# Nanobody variants against elongation factor Tu

The target was elongation factor Tu from Variovorax sp., possibly a single domain of it.

Target sequence: MLTTLTTDTVVPDIVVELRLLPTSRGGRMSPIRRGEYRAVFGVEGQYFSCRLFVSMPDGMAPGEVAHFGVQFLVPQVALPFFGVGTRFTLWDHRTIGRGVVLGVPGR

Starting nanobody, numbered sequentially along the chain: DVQLVESGGGLVQPGGSLRLSCAASESIANVLVMAWYRQGPGEQRELVAVIFNDGDTNYADSVKGRFTISRDNAKNMVYLLMSNLRPEDTAVYYCNRTSEDPWGQGTQVTVSS

Computed backbone of the complex, before any changes:
């Protein structure tokens, strides 16, 4: 089943910088593949499902830093926790990355 | 790759103003994000202000309404105009292209009466 991502006409809920932990520090064993990535962001002990699009041809490798527009599954619930400068974790059974909010478009 | 040099810090009284400068060694016209961070004693660096290549800006809540980030592509400069300074603004200030580059030496801002 294809997940449709409207990248050209969709305003993200937040814009972030995301850094993947190196594999040696508990990060992923392999890159996040190019394409839609379903993610869980953690902040203040709460977890929020979201999605982002990896545009890099070789995906996003452990240890790399990149910028993303992010869409939450339920933005109304998530957005109060994400202001400019908010630090968050990327979660997949454990913390595999860390990030910071650069912008909250629409406000 | 691109070298970024911060300047313009100093000692000011509460309520005072300063303008920080960030000189880039190469063109910043196509750099998506330029940002100012700061780090107080014993603290982690925190994002202060962001300017995007389309001119949009964003600010941490702690400085919103008091600080203004701007850029001059012709001079390869990014600025942070700080107004109504408070003691909690005391920190070393750094500019960056959002963490792809090594952090520079920064510029010290001290707000004290």
């Amino acid at each position: 089943m294809l997940t449709t991502l409207t990248t050209d006409t969709v305003v993200p809920d937040i814009v972030v910088e995301l850094r993947l932990l190196p594999t040696s520090r508990g990060g992923r064993m392999s890159p996040i593949r190019r394409g839609e990535y379903r993610a869980v962001f953690g902040v203040e002990g709460q977890y929020f499902s979201c999605r982002l699009f990896v545009s890099m041809p070789d995906g996003m490798a452990p240890g790399e830093v990149a910028h993303f527009g992010v869409q939450f599954l339920v933005p109304q619930v998530a957005l109060p926790f994400f202001g400019v400068g908010t630090r968050f974790t990327l979660w997949d059974h454990r913390t595999i990355g860390r990030g910071v909010v650069l912008g909250v478009p629409g406000r | 790759d691109v070298q970024l040099v911060e300047s313009g810090g100093g000692l000011v009284q509460p309520g005072g103003s300063l303008r920080l400068s960030c000189a880039a060694s190469e063109s910043i016209a196509n750099v998506l994000v330029m940002a100012w961070y700061r780090q107080g004693p014993g603290e982690q660096r925190e994002l202060v202000a962001v300017i995007f290549n389309d001119g949009d800006t964003n600010y941490a809540d702690s400085v919103k309404g008091r600080f203004t980030i701007s850029r001059d592509n012709a001079k390869n400069m990014v600025y942070l105009l700080m107004s109504n300074l408070r003691p909690e603004d005391t920190a070393v200030y750094y500019c960056n292209r959002t963490s792809e580059d090594p952090w520079g030496q920064g510029t010290q801002v001290t707000v004290s009466s």

All structures and binding effects described here came from computational prediction, not from experiment.

## 1. V50F+E100I

The binder's V50 (CDR2) packed against target L102, and its E100 (CDR3) grazed target V65. Carrying V50F+E100I, the binder was predicted to interact far more weakly than the starting design, which remained the running best. The mutant had no reliable pose. A phenylalanine ring may have crowded L102, though either change could have been responsible.

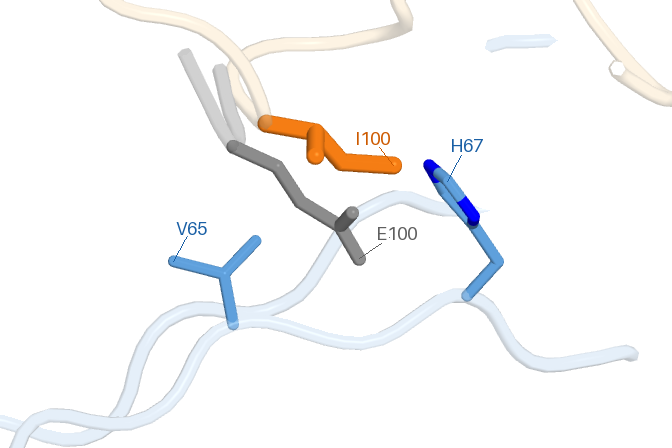
E100I near target V65 and H67, with the old side chain gray, the new one orange and target residues blue. The close-ups each come from a single predicted structure, whose polar contacts are dashed; the discussion ignores those that don't recur across predictions.

## 2. F52L+S99H

F52 (CDR2) rested on target V15, and S99 (CDR3) hydrogen-bonded to target E17. Given F52L+S99H, the mutant was expected to fall far short of the running best. Its placement was uncertain. Leucine may have covered V15 less well, or histidine may have fitted poorly beside E17.

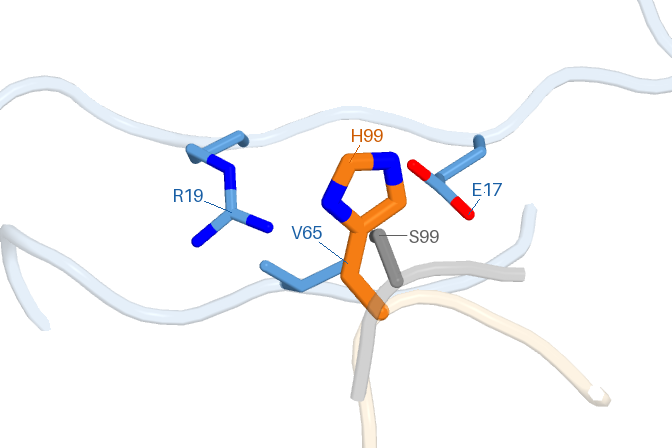
S99H near target E17, R19 and V65.

## 3. N58M+E100Y

N58 (CDR2) lay against target V84 and G103 and hydrogen-bonded to the backbone of L102, while E100 only brushed V65. After N58M+E100Y, the binder was predicted to bind much more loosely. No dependable pose emerged. Methionine lacks asparagine's polar amide, so losing the backbone bond was one plausible cause.

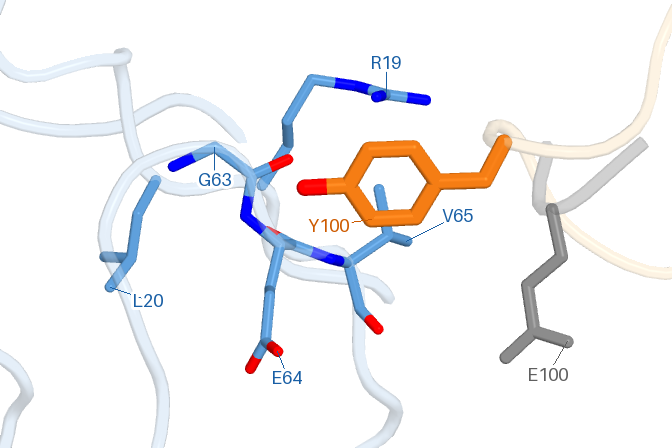
E100Y near target R19, E64 and V65.

## 4. F52M+N58S

Both changes lay in CDR2, where F52 covered target V15 and N58 met V84, L102 and G103. F52M+N58S was predicted to be unfavorable for binding. The complex was too uncertain to read contacts from. Trimming both side chains together may have left this loop with too little packing.

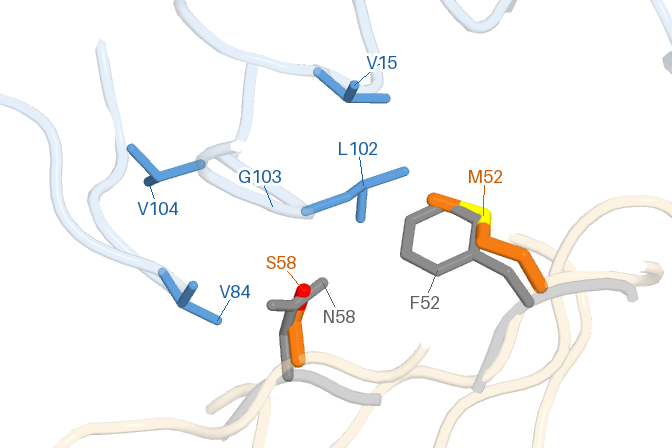
N58S and F52M near target V15, V84, L102 and G103.

## 5. V33F+S99T

V33 (CDR1) packed against target L102, and the S99 hydroxyl sat at the hydrogen-bonding contact with E17. In the model, V33F+S99T reduced binding sharply. The binder found no convincing position. Threonine keeps a hydroxyl, so the much larger ring at 33 seemed the likelier problem.

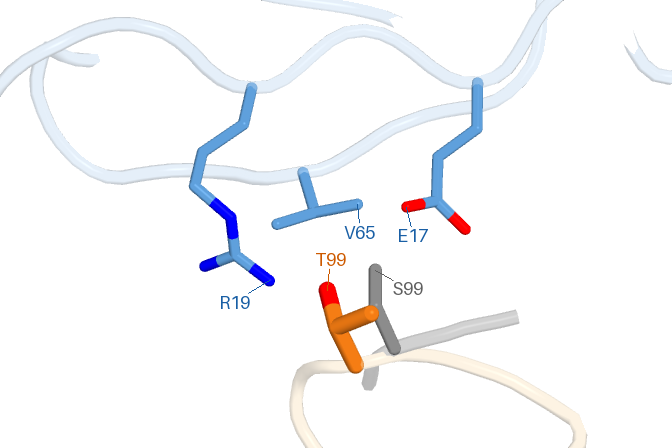
S99T near target E17, R19 and V65.

## 6. F52M+S99T

This mutant replaced F52, on target V15, and S99, bonded to E17. Its predicted binding resembled that of the running best, which was retained. M52 packed against target L2 instead of V15, and T99 kept the hydrogen bond to E17 while adding one involving backbone. This tolerance of S99T deepened the suspicion of V33F in mutant 5.

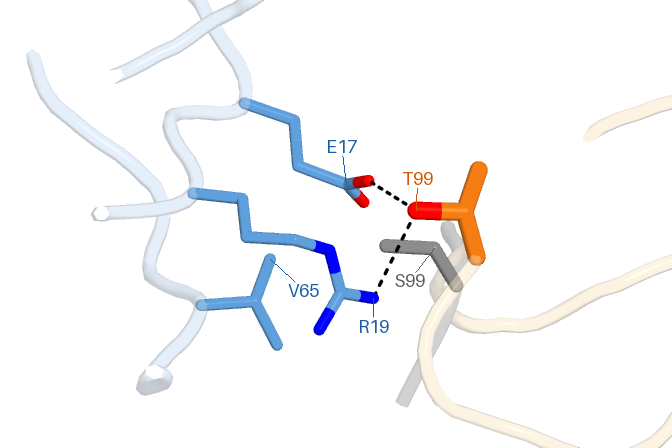
S99T alongside target E17, R19 and V65.

## 7. T98V+S99Q

T98 and S99, neighbors in CDR3, both hydrogen-bonded to target E17. Carrying T98V+S99Q, the binder formed a far weaker predicted interaction than the running best. No pose could be trusted. Valine has threonine's shape without its hydroxyl, so the pair may have cost E17 a polar partner.

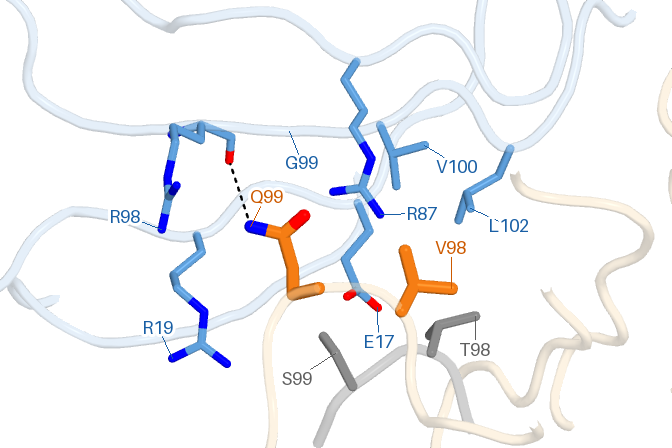
T98V and S99Q near target E17, R19 and V100.

## 8. T98L+S99L

Here leucines replaced both CDR3 hydroxyl residues that bonded to target E17. Given T98L+S99L, the mutant was expected to bind far less well than the running best. The model could not place it securely. Removing both hydroxyls may have left the E17 carboxylate poorly satisfied.

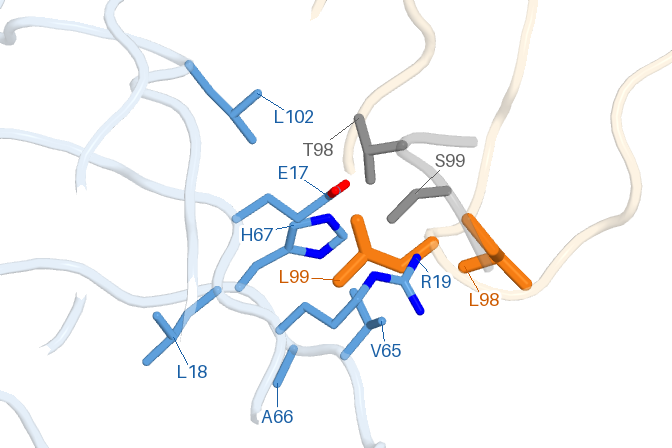
S99L and T98L near target E17, R19 and H67.

## 9. V33F+F52M

V33 and F52 touched target L102 and V15, respectively. After V33F+F52M, predicted binding was much looser, and the pose was unresolved. F52M had been tolerated in mutant 6, whereas both V33F mutants fared badly, suggesting little room for a ring beside L102.

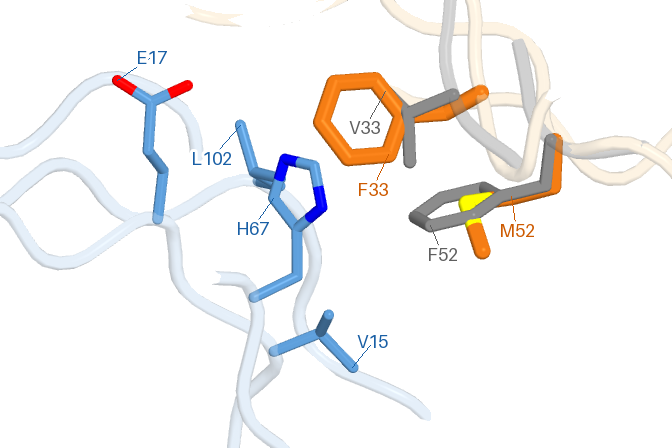
V33F and F52M near target V15, H67 and L102.

## 10. Y59F+S99N

Y59 (CDR2) made only glancing contact with target V84, while S99 bonded to E17. Y59F+S99N was strongly unfavorable for predicted binding. No credible pose resulted. Because Y59 contributed little direct contact, a poor fit of asparagine near E17 was the more tempting explanation.

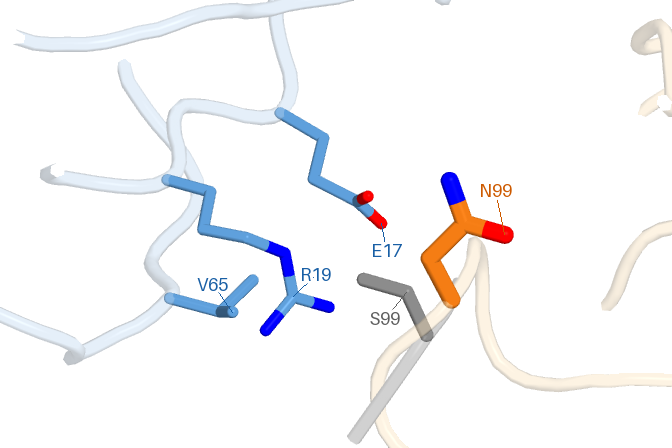
S99N near target E17, R19 and V65.

## 11. N58S+S99L

N58 touched target V84 and G103 and bonded to the L102 backbone, and S99 bonded to E17. In the model, N58S+S99L boosted binding, and this mutant became the running best.

S58 gave up G103 but kept the V84 packing and the L102 hydrogen bond. L99 packed against E17 and hydrogen-bonded to it through backbone, so a side-chain hydroxyl at 99 was apparently dispensable. Each change had appeared in a weaker pair, so neither could take sole credit. Unlike mutants 4 and 8, this one retained both F52 and T98, which may have mattered.

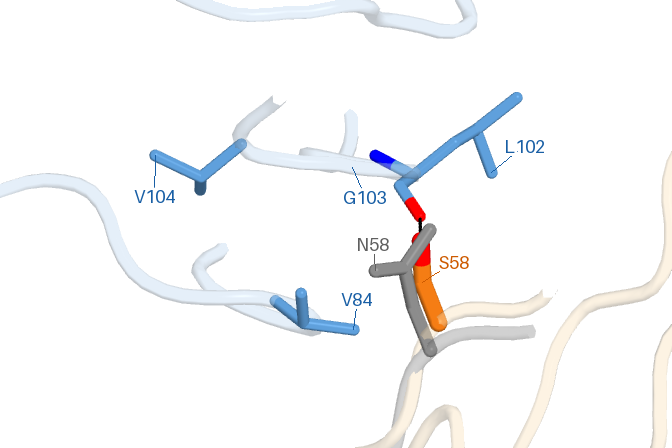
N58S near target V84, L102 and G103.

## 12. D54R+Y59I

In the new running best, D54 (CDR2) packed against target M1 and hydrogen-bonded to its backbone, while Y59 skimmed V84. Predicted binding by the D54R+Y59I mutant trailed far behind, with no settled pose. A long cationic side chain may have suited the target's amino terminus poorly, or isoleucine may have disturbed CDR2.

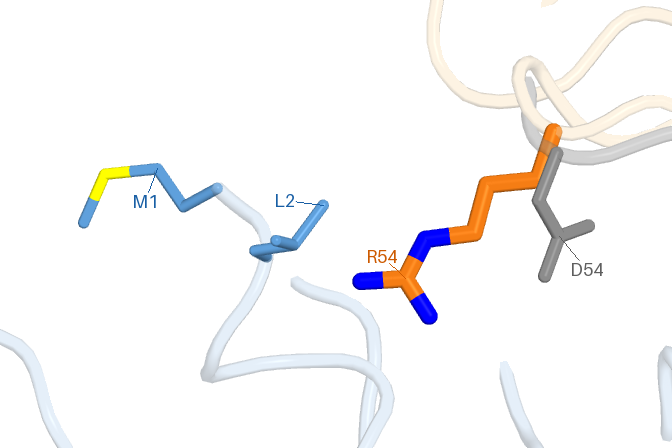
D54R near target M1 and L2.

## 13. L32F+D56N

L32 (CDR1) packed against target H67, and D56 (CDR2) had no consistent target contact. Carrying L32F+D56N, the binder formed a stronger predicted interaction and became the running best, with N58S+S99L still in place.

F32 kept H67 and also reached target L2 and V15, while N56 stayed out of steady contact. A broad aromatic ring bridging these residues was the likely benefit, although an effect of removing the charge at 56 could not be excluded.

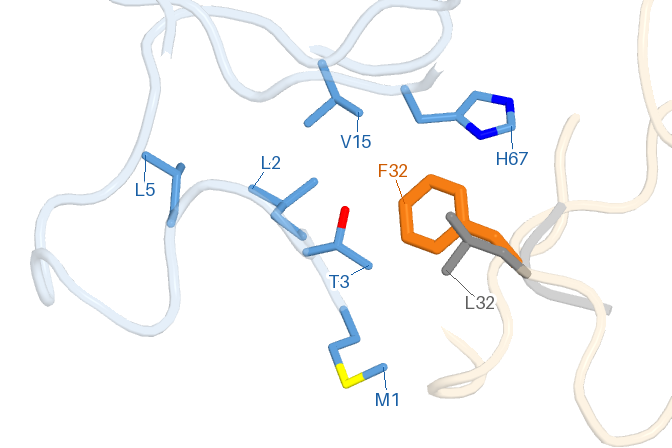
L32F near target L2, V15 and H67.

## 14. V50W+S58W

V50 sat against target L102, and S58 touched V84 and bonded to the L102 backbone. Given V50W+S58W, the mutant was expected to fall well below the running best, by a large margin. Its docking was unreliable. The tryptophans probably overfilled the space around L102, echoing the bulky change at 50 in mutant 1.

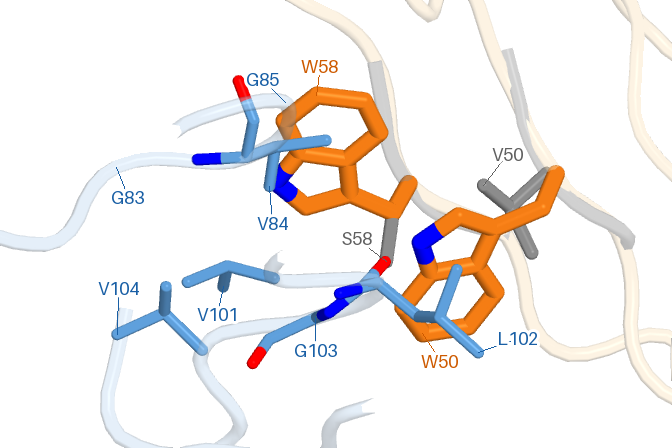
S58W and V50W near target V84, L102 and G103.

## 15. F32L+V50E

F32 spanned target L2, V15 and H67, and V50 met L102. After F32L+V50E, the binder was predicted to bind far more loosely. No clear pose was found. The pair removed the ring and put a carboxylate where a hydrophobic contact had been, and either could have been costly.

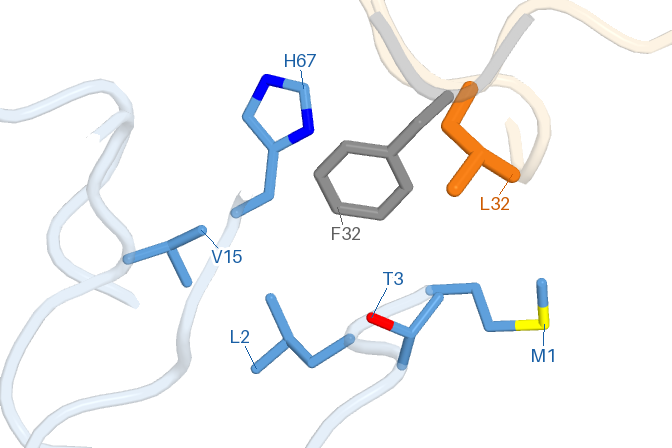
F32L near target L2, V15 and H67.

## 16. D54S+Y59F

D54 no longer contacted the target consistently in the running best, and Y59 just grazed V84. D54S+Y59F was predicted to be roughly neutral for binding and was not carried forward. S54 likewise made no steady contact, and F59 still grazed V84. Both positions seemed peripheral, which pointed further toward S99N in mutant 10.

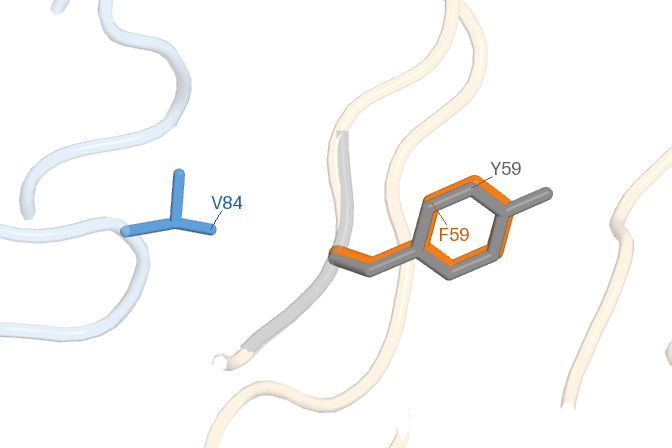
Y59F near target V84.

## 17. F52L+L99I

F52 now packed against both target V15 and L102, while L99 lay on E17 and made backbone hydrogen bonds with E17 and R19. In the model, F52L+L99I greatly reduced binding and left the pose in doubt. Leucine may have filled the ring's space poorly, or isoleucine's branching near the backbone may have disrupted those bonds.

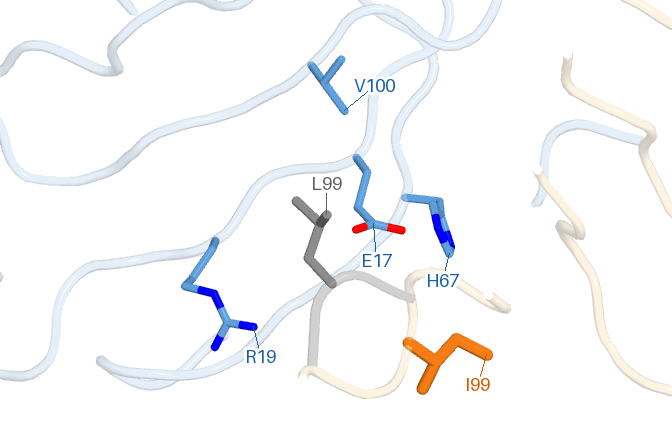
L99I near target E17, R19 and H67.

## 18. F32L+N53D

F32 covered target L2, V15 and H67, whereas N53 (CDR2) had no lasting target contact. Predicted binding by the F32L+N53D mutant lagged far behind the running best.

The pose shifted, with L32 only brushing target L5 and D53 brushing M1. Binder T98 gained packing on E17 and binder E100 formed a salt bridge with R19, but L99 lost its packing on E17. The new contacts apparently did not compensate. Together with mutant 15, this suggested that F32 helped anchor the pose, though neither mutant isolated it.

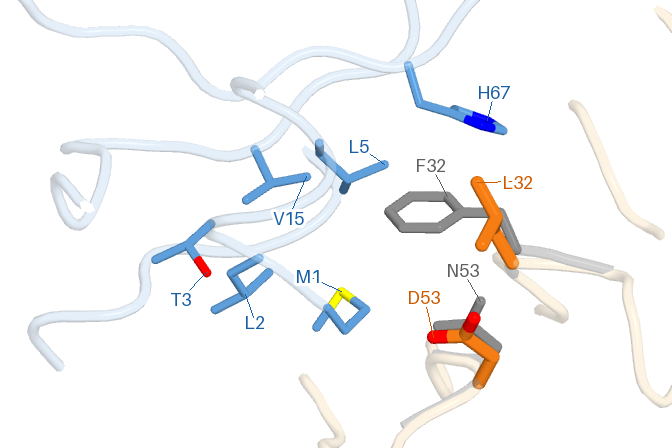
F32L and N53D near target M1, L5, V15 and H67.

## 19. F52V+N53V

F52 packed against target V15 and L102, and its neighbor N53 made no regular contact. Carrying F52V+N53V, the binder had a far weaker predicted interaction than the running best, and no trustworthy pose. Valine was probably too short to span V15 and L102, although N53V might also have distorted the loop.

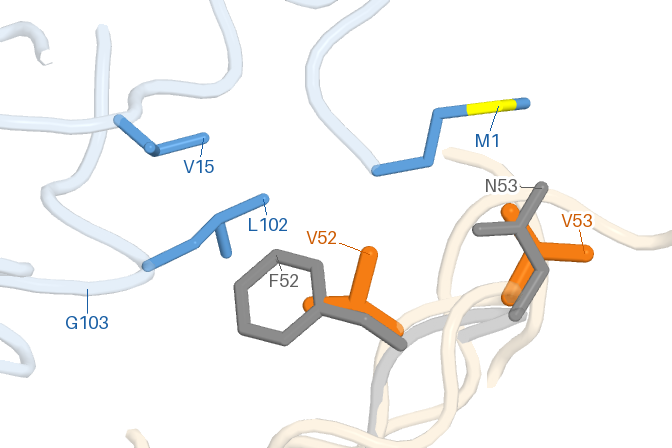
F52V and N53V near target M1, V15 and L102.

## The final design and what the target wants

The overall best was mutant 13, carrying L32F+D56N+N58S+S99L. It was predicted to bind far better than the starting design, with moderate confidence in its interface.

Final sequence: DVQLVESGGGLVQPGGSLRLSCAASESIANVFVMAWYRQGPGEQRELVAVIFNDGNTSYADSVKGRFTISRDNAKNMVYLLMSNLRPEDTAVYYCNRTLEDPWGQGTQVTVSS

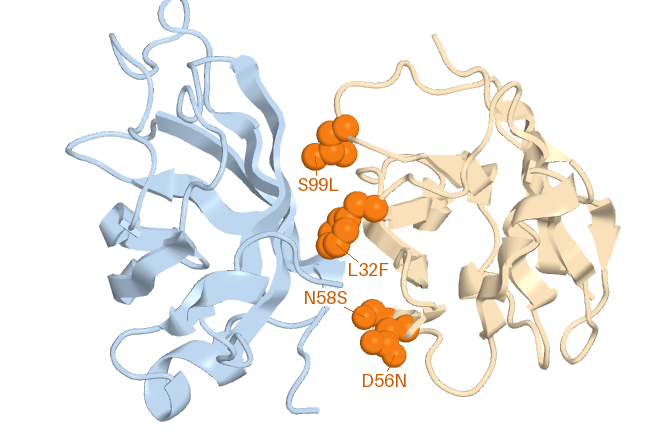
The final complex, with the target pale blue, the binder pale orange and side chains that differ from the start shown as orange spheres.

The predictions favored close hydrophobic packing around target L102, supplied by binder V33, L47, V50 and F52. Compact valines suited 33 and 50. Aromatic rings suited 32, across target L2, V15 and H67, and 52, across V15 and L102, where methionine was tolerated in only one pairing.

They also favored a small polar residue at 58, bonding to the L102 backbone, and leucine at 99, packing on E17 with backbone bonds to E17 and R19. Framework R45 kept its backbone hydrogen bond with target R87. Binder K64 lay near the like-charged target R107, a possible liability that went untested.

The changes to avoid, judging from predictions for pairs, were bulk at 33, 50 or 58, charge at 50, leucine or valine at 52, removal of the T98 hydroxyl and loss of the ring at 32.